Target, a RelE-family toxin from Lactobacillaceae: MKATGQYVRSLKRLKKKHYPVELIEDCLRAILNKDHDTLIKIHDHPLVGQWRGYREFHPARIGKASSQLDKWVVVYQIDSDELVLILIETGNHNVLK

Starting binder, an 80-residue minibinder: DNEDDDEVLILLLRILIDFVTFALNRYEKGEISKRKVIKDLRNAKREVRKLRKEVSKENKELFDMVIREIEEKIEEVESQ

Structure prediction before any mutation:
Amino acid sequence: MKATGQYVRSLKRLKKKHYPVELIEDCLRAILNKDHDTLIKIHDHPLVGQWRGYREFHPARIGKASSQLDKWVVVYQIDSDELVLILIETGNHNVLK
Amino acid sequence: DNEDDDEVLILLLRILIDFVTFALNRYEKGEISKRKVIKDLRNAKREVRKLRKEVSKENKELFDMVIREIEEKIEEVESQ
């Protein structure tokens, strides 16, 4: 398992904003153990287009999710059997307007 | 501030411990080779060392304990 500098910086930023970052551990355990019920719940899925080869999930969905946290995603990939944590995004396309 | 940063680094340490535990369990079940599990453990140790450099002085001992445990597991596997 490997975490990029971008992933670590994003995680620190979200922790300071009081995001429940500890939920990521439960999600990653589900990925490692292939817990399909949990993977469906957090919407673990492949990305497309320019993000082809990456996957994302929604950590807040593992518990009682708030709609405000539903835009919180973790982007990762499996590179040669290694789990690589790429970044954490709270992308709200409405904020860009 | 630094306390929140340390909490994040400790969370990543817990995730690395989970990964090491998962790799060792797969090796014990015969699902991955001796060479593969040693590679996975060495990579995890490298990642713990990176996090250790960032954590505050009062928490470095926790990371050192995990590094020593990973080293002990590598030696155990190598002796098999």
């Amino acid at each position: 398992m490997k975490a990029t500098g971008q992933y670590v910086r994003s995680l620190k930023r979200l922790k300071k904003k009081h995001y429940p970052v500890e939920l990521i551990e439960d999600c990653l355990r589900a990925i490692l153990n292939k817990d399909h019920d949990t993977l469906i719940k957090i919407h673990d899925h492949p990305l497309v287009g320019q993000w082809r080869g990456y996957r994302e999930f929604h950590p807040a969905r593992i518990g009682k999710a708030s709609s405000q946290l539903d835009k919180w995603v973790v982007v990762y990939q499996i590179d040669s059997d290694e789990l690589v944590l790429i970044l954490i995004e709270t992308g709200n396309h409405n904020v860009l307007k | 501030d630094n306390e929140d940063d340390d909490e994040v680094l400790i969370l990543l340490l817990r995730i690395l411990i989970d990964f090491v535990t998962f790799a060792l369990n797969r090796y014990e079940k015969g699902e991955i080779s001796k060479r593969k599990v040693i590679k996975d453990l060495r990579n995890a140790k490298r990642e713990v060392r990176k996090l250790r450099k960032e954590v505050s002085k009062e928490n470095k001992e926790l990371f050192d304990m995990v590094i020593r445990e990973i080293e002990e597991k590598i030696e155990e596997v190598e002796s098999q």

The binder lays its first helix across a target surface that mixes hydrophobic residues (M1, L11, V21, L28, L32) with charged ones (K12, K15, K16, E25, R29). Its second helix reaches target K2 and K12. All structures and binding effects here are computed estimates that experiments would have to confirm.

Each candidate modifies the current lead, initially the starting binder, and is compared with it. Substitutions are always in the binder, and the residues they contact are the target's.

## Candidate 1

Binder D1 forms a salt bridge with target K16, I15 touches M1, E25 and L28, and F22 rests on L32. How is binding affected by D1N/I15F/F22Y?

Prediction: Negatively. Y22 adds a hydrogen bond to the L32 backbone and F15 trades E25 for L32, but N1 only grazes K16. The lost charge pair may outweigh the gains.

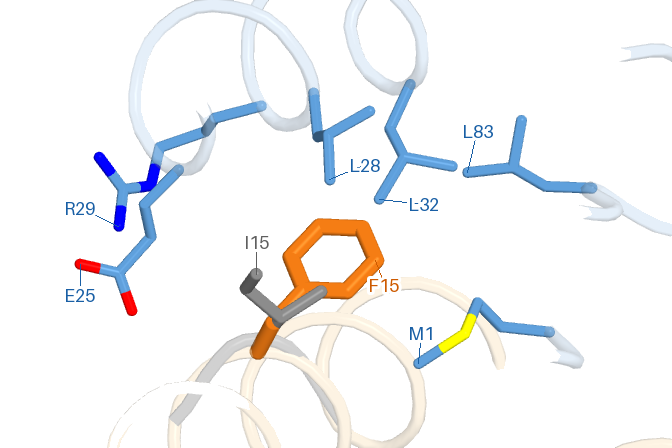
I15F near target M1, L28 and L32, with the old side chain gray, the new one orange and target residues blue. These views use one predicted model apiece and draw its polar contacts as dashes; the text counts only contacts that most of the models share.

## Candidate 2

Binder N2 has no steady partner, V8 touches target L11, K12 and K15, and binder L11 meets V21 and E22. Does N2V/V8A/L11N damage binding?

Prediction: It doesn't; binding improves, making this the current lead. A8 keeps the same partners, N11 hydrogen-bonds to the V21 backbone, and V2 stays free. Binder L9 now reaches K12, so the smaller alanine may let the helix settle differently.

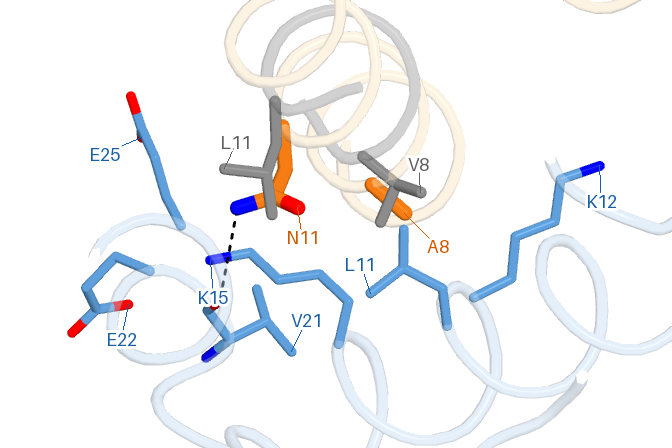
V8A/L11N near target L11, K12, K15 and V21.

## Candidate 3

Binder D4 touches target K16, N11 bonds to V21, and F19 lies against M1. Would you say D4F/N11Y/F19Y tends to improve or spoil binding?

Prediction: It tends to spoil it, badly. The binder shifts, placing F4 at K2, Y11 at Y7 and L11, and Y19 at L32 and N33. The original arrangement may not accommodate these rings.

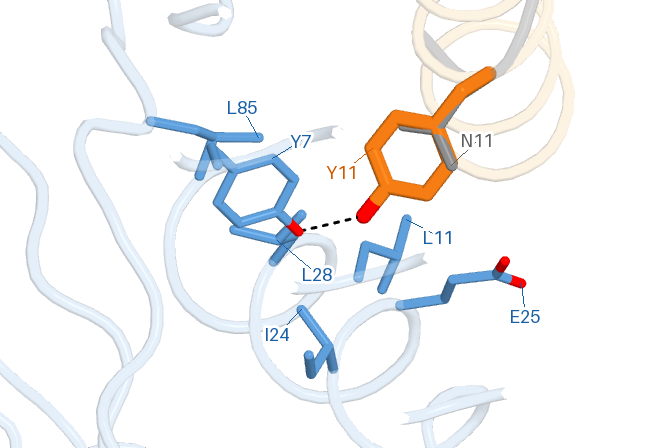
N11Y near target Y7 and L11, with the old binder laid onto the new pose.

## Candidate 4

Binder D5 and D18 form salt bridges with target K16 and R29, and F22 covers L32. Does D5Q/D18G/F22M impair binding?

Prediction: Yes, severely, and no reliable bound structure emerges. Removing two charge pairs and a ring probably contributes, and glycine may destabilize the helix.

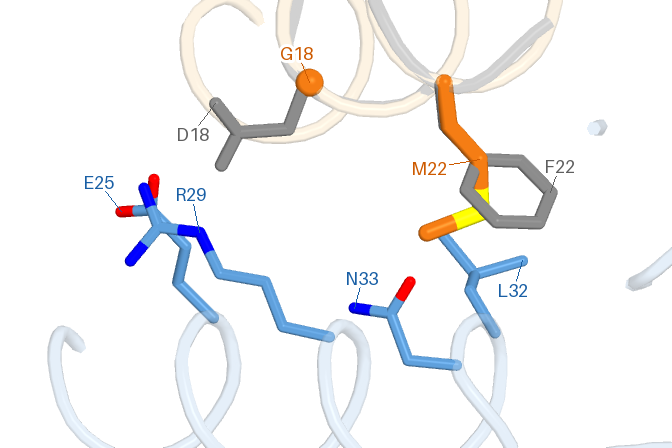
F22M/D18G near target E25, R29 and L32, laid onto the earlier pose.

## Candidate 5

Binder F22 touches target L32, N43 hydrogen-bonds to E82, and E47 meets K2 and the A3 backbone. Is F22W/N43E/E47L affinity-enhancing, affinity-reducing or neutral?

Prediction: Affinity-enhancing, and it becomes the current lead. W22 bonds to the L32 backbone and reaches D81. E43 pairs with K2 and bonds to the M1 backbone, despite sitting near acidic E82, while L47 covers M1, K2 and A3. Broader packing and the new charge pair plausibly share the credit.

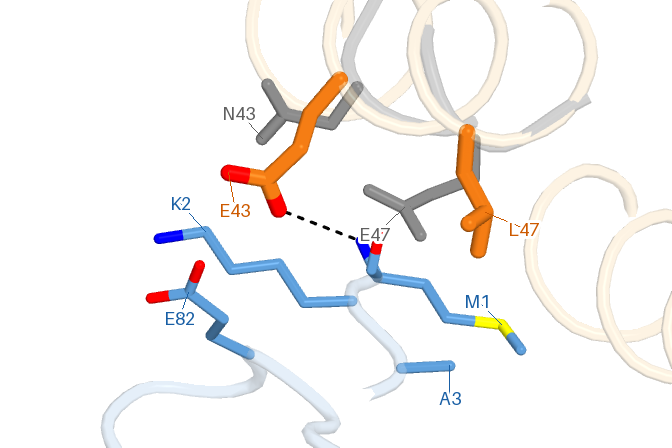
E47L/N43E near target M1, K2, A3 and E82.

## Candidate 6

Binder D1 now only grazes target K16, N11 bonds to V21, and L47 covers M1 through A3. What does D1S/N11L/L47F do to affinity?

Prediction: Leaves it about the same, so the lead stands. Leucine exchanges the hydrogen bond for wider packing, F47 loses M1, and S1 remains marginal. These changes may cancel.

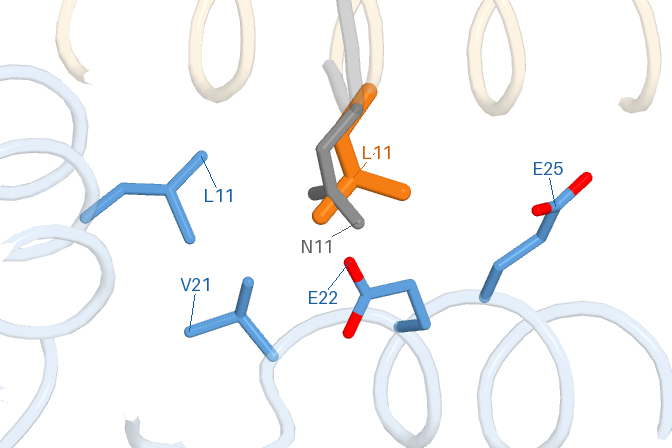
N11L near target L11, V21 and E22.

## Candidate 7

Binder A8 touches target L11 and K12, E43 engages M1 and K2, and L47 spans M1 through A3. How does binding respond to A8V/E43D/L47E?

Prediction: Very negatively. V8 adds K15, but the shorter D43 is left only with repulsion from E82, and E47 retains just K2. A looser hold on the target's N-terminus is a likely cause.

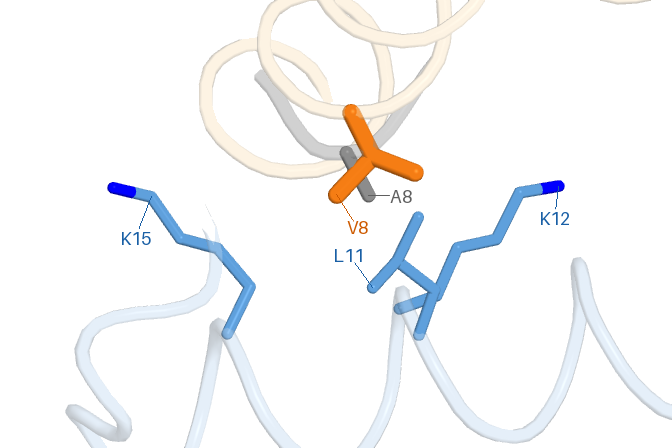
A8V near target L11, K12 and K15.

## Candidate 8

Binder A8 faces target L11 and K12, R14 pairs with E25, and W22 holds L32 and D81. Is binding damaged by A8W/R14K/W22L?

Prediction: It is; binding suffers greatly, with no dependable pose. Tryptophan may crowd position 8, while leucine at 22 cannot supply the ring's hydrogen bond.

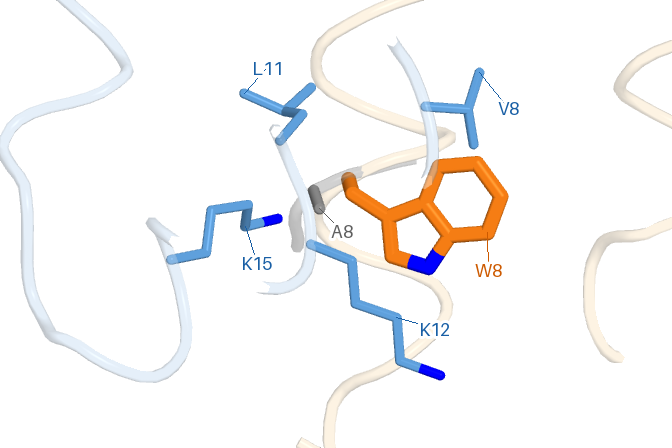
A8W near target V8, L11, K12 and K15.

## Candidate 9

Binder E7 pairs with target K15, N11 bonds to V21, and I32 brushes D81. Would E7Q/N11L/I32V tend to improve or spoil binding?

Prediction: It seems to do neither, and is not kept. Q7 holds K15 by a hydrogen bond, which may stand in for the salt bridge. Binder L11 touches V21 and E22, and V32 has no steady partner.

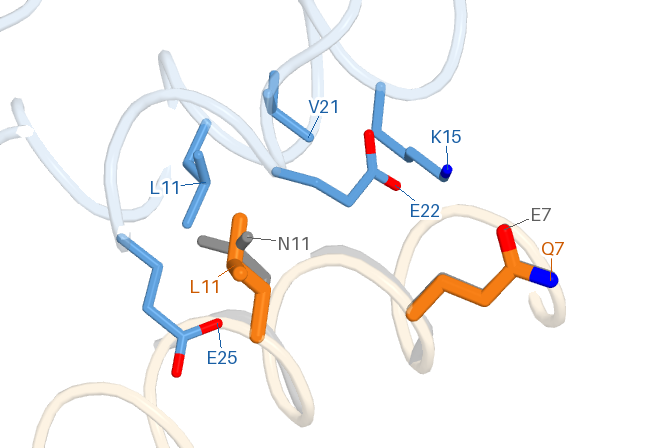
N11L/E7Q near target K15, V21 and E22.

## Candidate 10

Binder L12 touches target A3, D18 pairs with R29 beside E25, and L47 covers M1 through A3. Does L12A/D18I/L47M impair binding?

Prediction: Yes, heavily. I18 still touches E25 and R29 but forms no salt bridge, A12 makes little contact, and M47 loses M1. Binder R26 also releases D81. Both lost packing and lost charge pairs probably count.

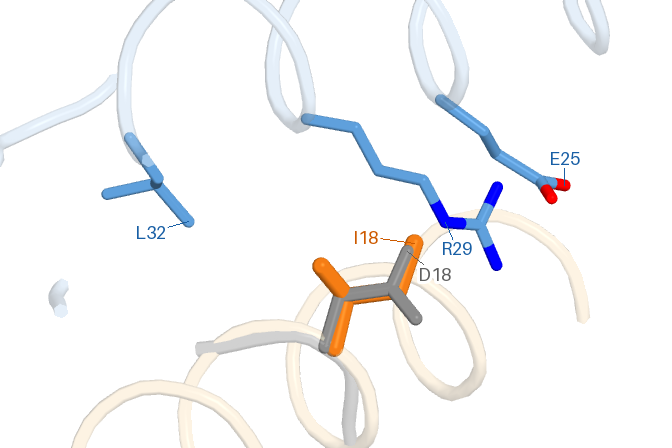
D18I near target E25 and R29.

## Candidate 11

Binder D1 brushes target K16, L16 lies against M1, and R26 pairs with D81. Would you class D1W/L16W/R26N as affinity-enhancing, affinity-reducing or neutral?

Prediction: Strongly affinity-reducing, with no trustworthy placement of the binder. W16 may be too large beside M1, and N26 lacks the charge that suits D81.

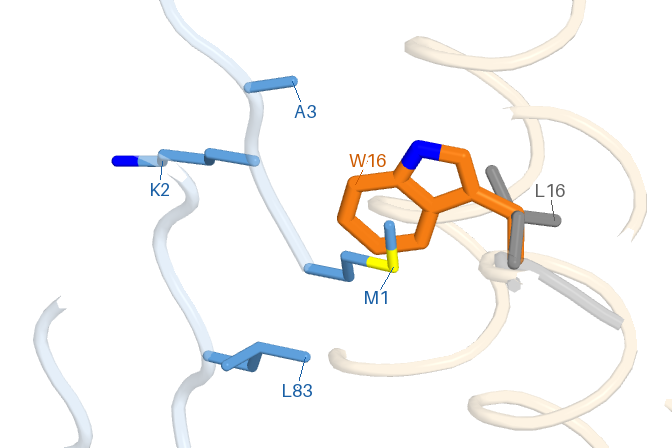
L16W near target M1, K2 and A3, laid onto the earlier pose.

## Candidate 12

Binder D18, R26 and E43 form salt bridges with target R29, D81 and K2, respectively. What does D18N/R26A/E43K do to affinity?

Prediction: Reduces it sharply. N18 hydrogen-bonds to E25, but A26 and K43 find no steady partners. All three bridges are gone, which suggests that matching these charges matters collectively.

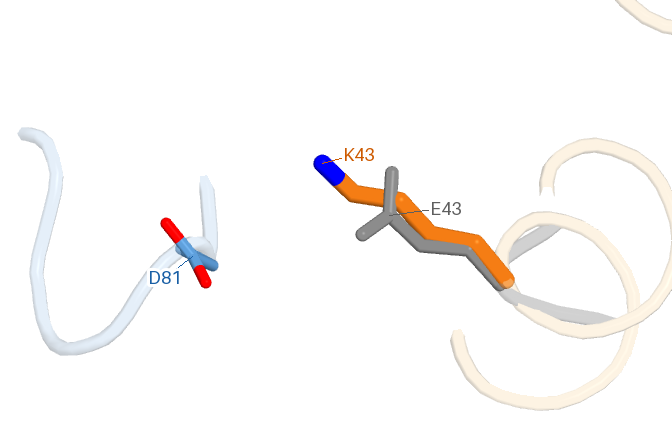
E43K with target D81, the old binder laid onto the new pose.

## Candidate 13

Binder N11 bonds to target V21, L16 touches M1, and K57 has no steady partner. How is binding affected by N11L/L16A/K57E?

Prediction: It isn't, really, so the lead stays. The new leucine meets target L11, V21 and E22, A16 only skims M1, and E57 remains free. Position 16 apparently tolerates shrinking, at least in this combination.

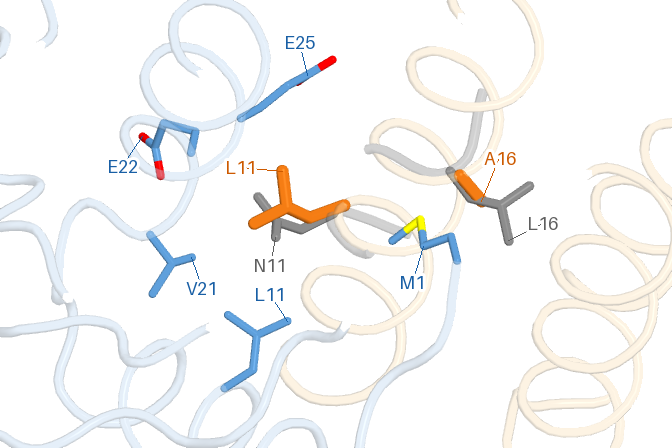
N11L/L16A near target M1, L11, V21 and E22.

## Candidate 14

Binder D5 touches target K12 and pairs with K16, N11 bonds to V21, and K50 brushes A3. Does D5N/N11Q/K50F damage binding?

Prediction: It does, severely. Q11 preserves the backbone bond and adds E22, but N5 loses K16 and F50 finds no partner. The missing salt bridge is a plausible cause, though it is not tested alone.

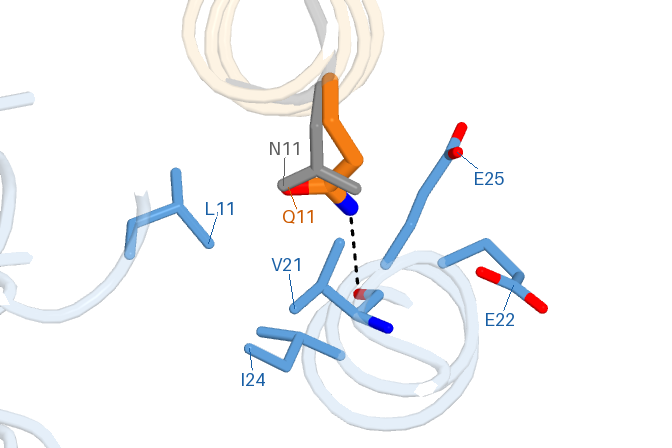
N11Q near target V21 and E22.

## Candidate 15

Binder E7 pairs with target K15, L12 touches A3, and E43 engages M1 and K2. Do you expect E7L/L12I/E43D to improve or spoil binding?

Prediction: It spoils it badly, leaving the pose uncertain. Leucine cannot make polar contact with K15, and D43 may fall short of K2, as in candidate 7.

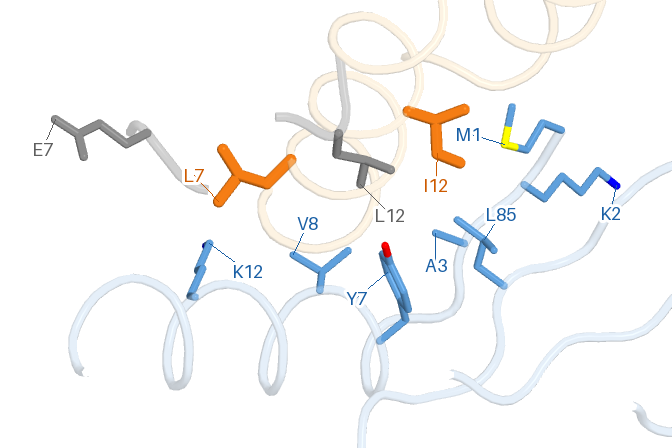
L12I/E7L near target A3, Y7, V8 and K12.

## Candidate 16

Binder D1 skims target K16, N11 bonds to V21, and R26 pairs with D81. Is binding impaired by D1E/N11K/R26K?

Prediction: Yes, drastically, and no convincing complex forms. Two substitutions conserve charge, so suspicion falls on K11, which adds a charge beside hydrophobic V21. Lysine at 26 may also replace arginine poorly.

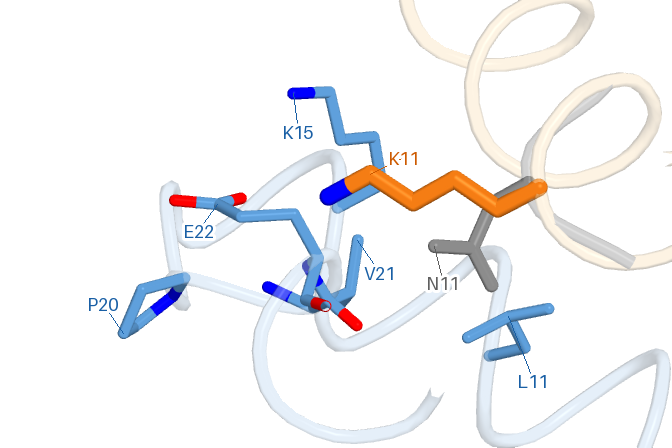
N11K near target L11, K15 and V21, laid onto the earlier pose.

## Candidate 17

Binder N11 bonds to target V21, while D40 and E72 have no steady partners. Is N11L/D40A/E72K affinity-enhancing, affinity-reducing or neutral?

Prediction: Affinity-enhancing, giving a new current lead. Binder L11 touches V21 and E22, A40 meets L83, and K72 stays free. Binder F19 gains L85 and W22 gains S80. Since N11L appears earlier in neutral candidates, removing an acid beside hydrophobic L83 is an attractive, though unproven, explanation.

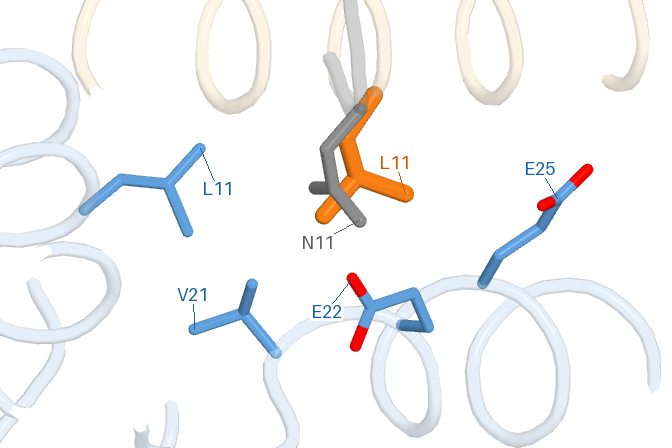
N11L near target L11, V21, E22 and E25.

## Candidate 18

Binder A8 touches target L11 and K12, D18 pairs with R29, and E43 now only brushes M1 and K2. What does A8Y/D18E/E43Q do to affinity?

Prediction: Reduces it. Y8 adds target V8, E18 keeps the salt bridge but loses its packing, and Q43 touches K2. Binder D4 and D5 lose packing against the lysines, perhaps because tyrosine props the helix away.

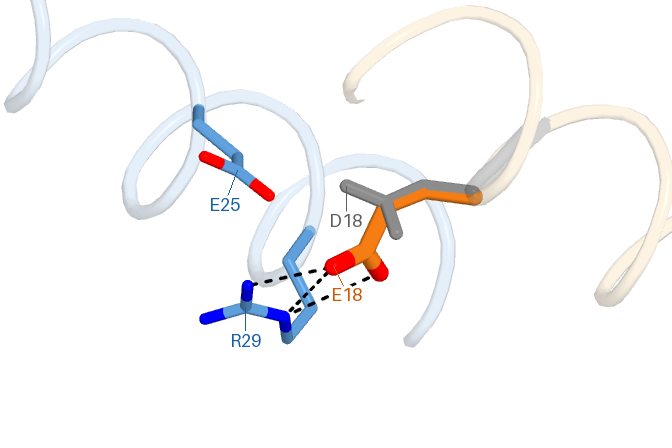
D18E near target E25 and R29.

## What the target wants

Candidate 17 is the best overall and is predicted to bind far better than the start, with a confidently modelled interface. It carries N2V/V8A/F22W/D40A/N43E/E47L/E72K, with position 11 back at leucine.

Final binder: DVEDDDEALILLLRILIDFVTWALNRYEKGEISKRKVIKALREAKRLVRKLRKEVSKENKELFDMVIREIEKKIEEVESQ

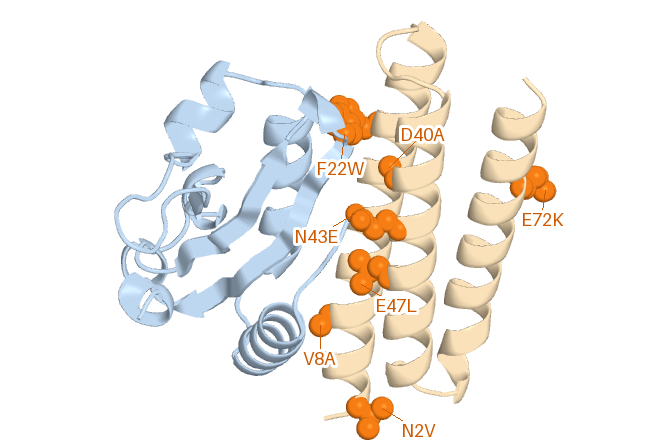
The final complex, with the target pale blue, the binder pale orange and side chains that differ from the start as orange spheres.

The predictions favor a hydrophobic center. Binder I15 and F19 cover target M1, W22 holds L32 and its backbone, and L47 spans M1 through A3. Binder F19, W22, A23, I32, V37 and A40 gather around target L83.

They also favor matched charges around that center: binder D5 with target K16, E7 with K15, R14 with E25, D18 with R29, R26 with D81, K36 with E82 and E54 with K12. Glutamine appears tolerable at binder position 7. Position 8 does best with alanine, and position 11 accepts leucine or asparagine.

Although substitutions are only ever tested in groups, the predictions argue against large rings at binder positions 8, 11 and 16, lysine at 11, aspartate or lysine at 43, and removing the charge at 5, 18 or 26.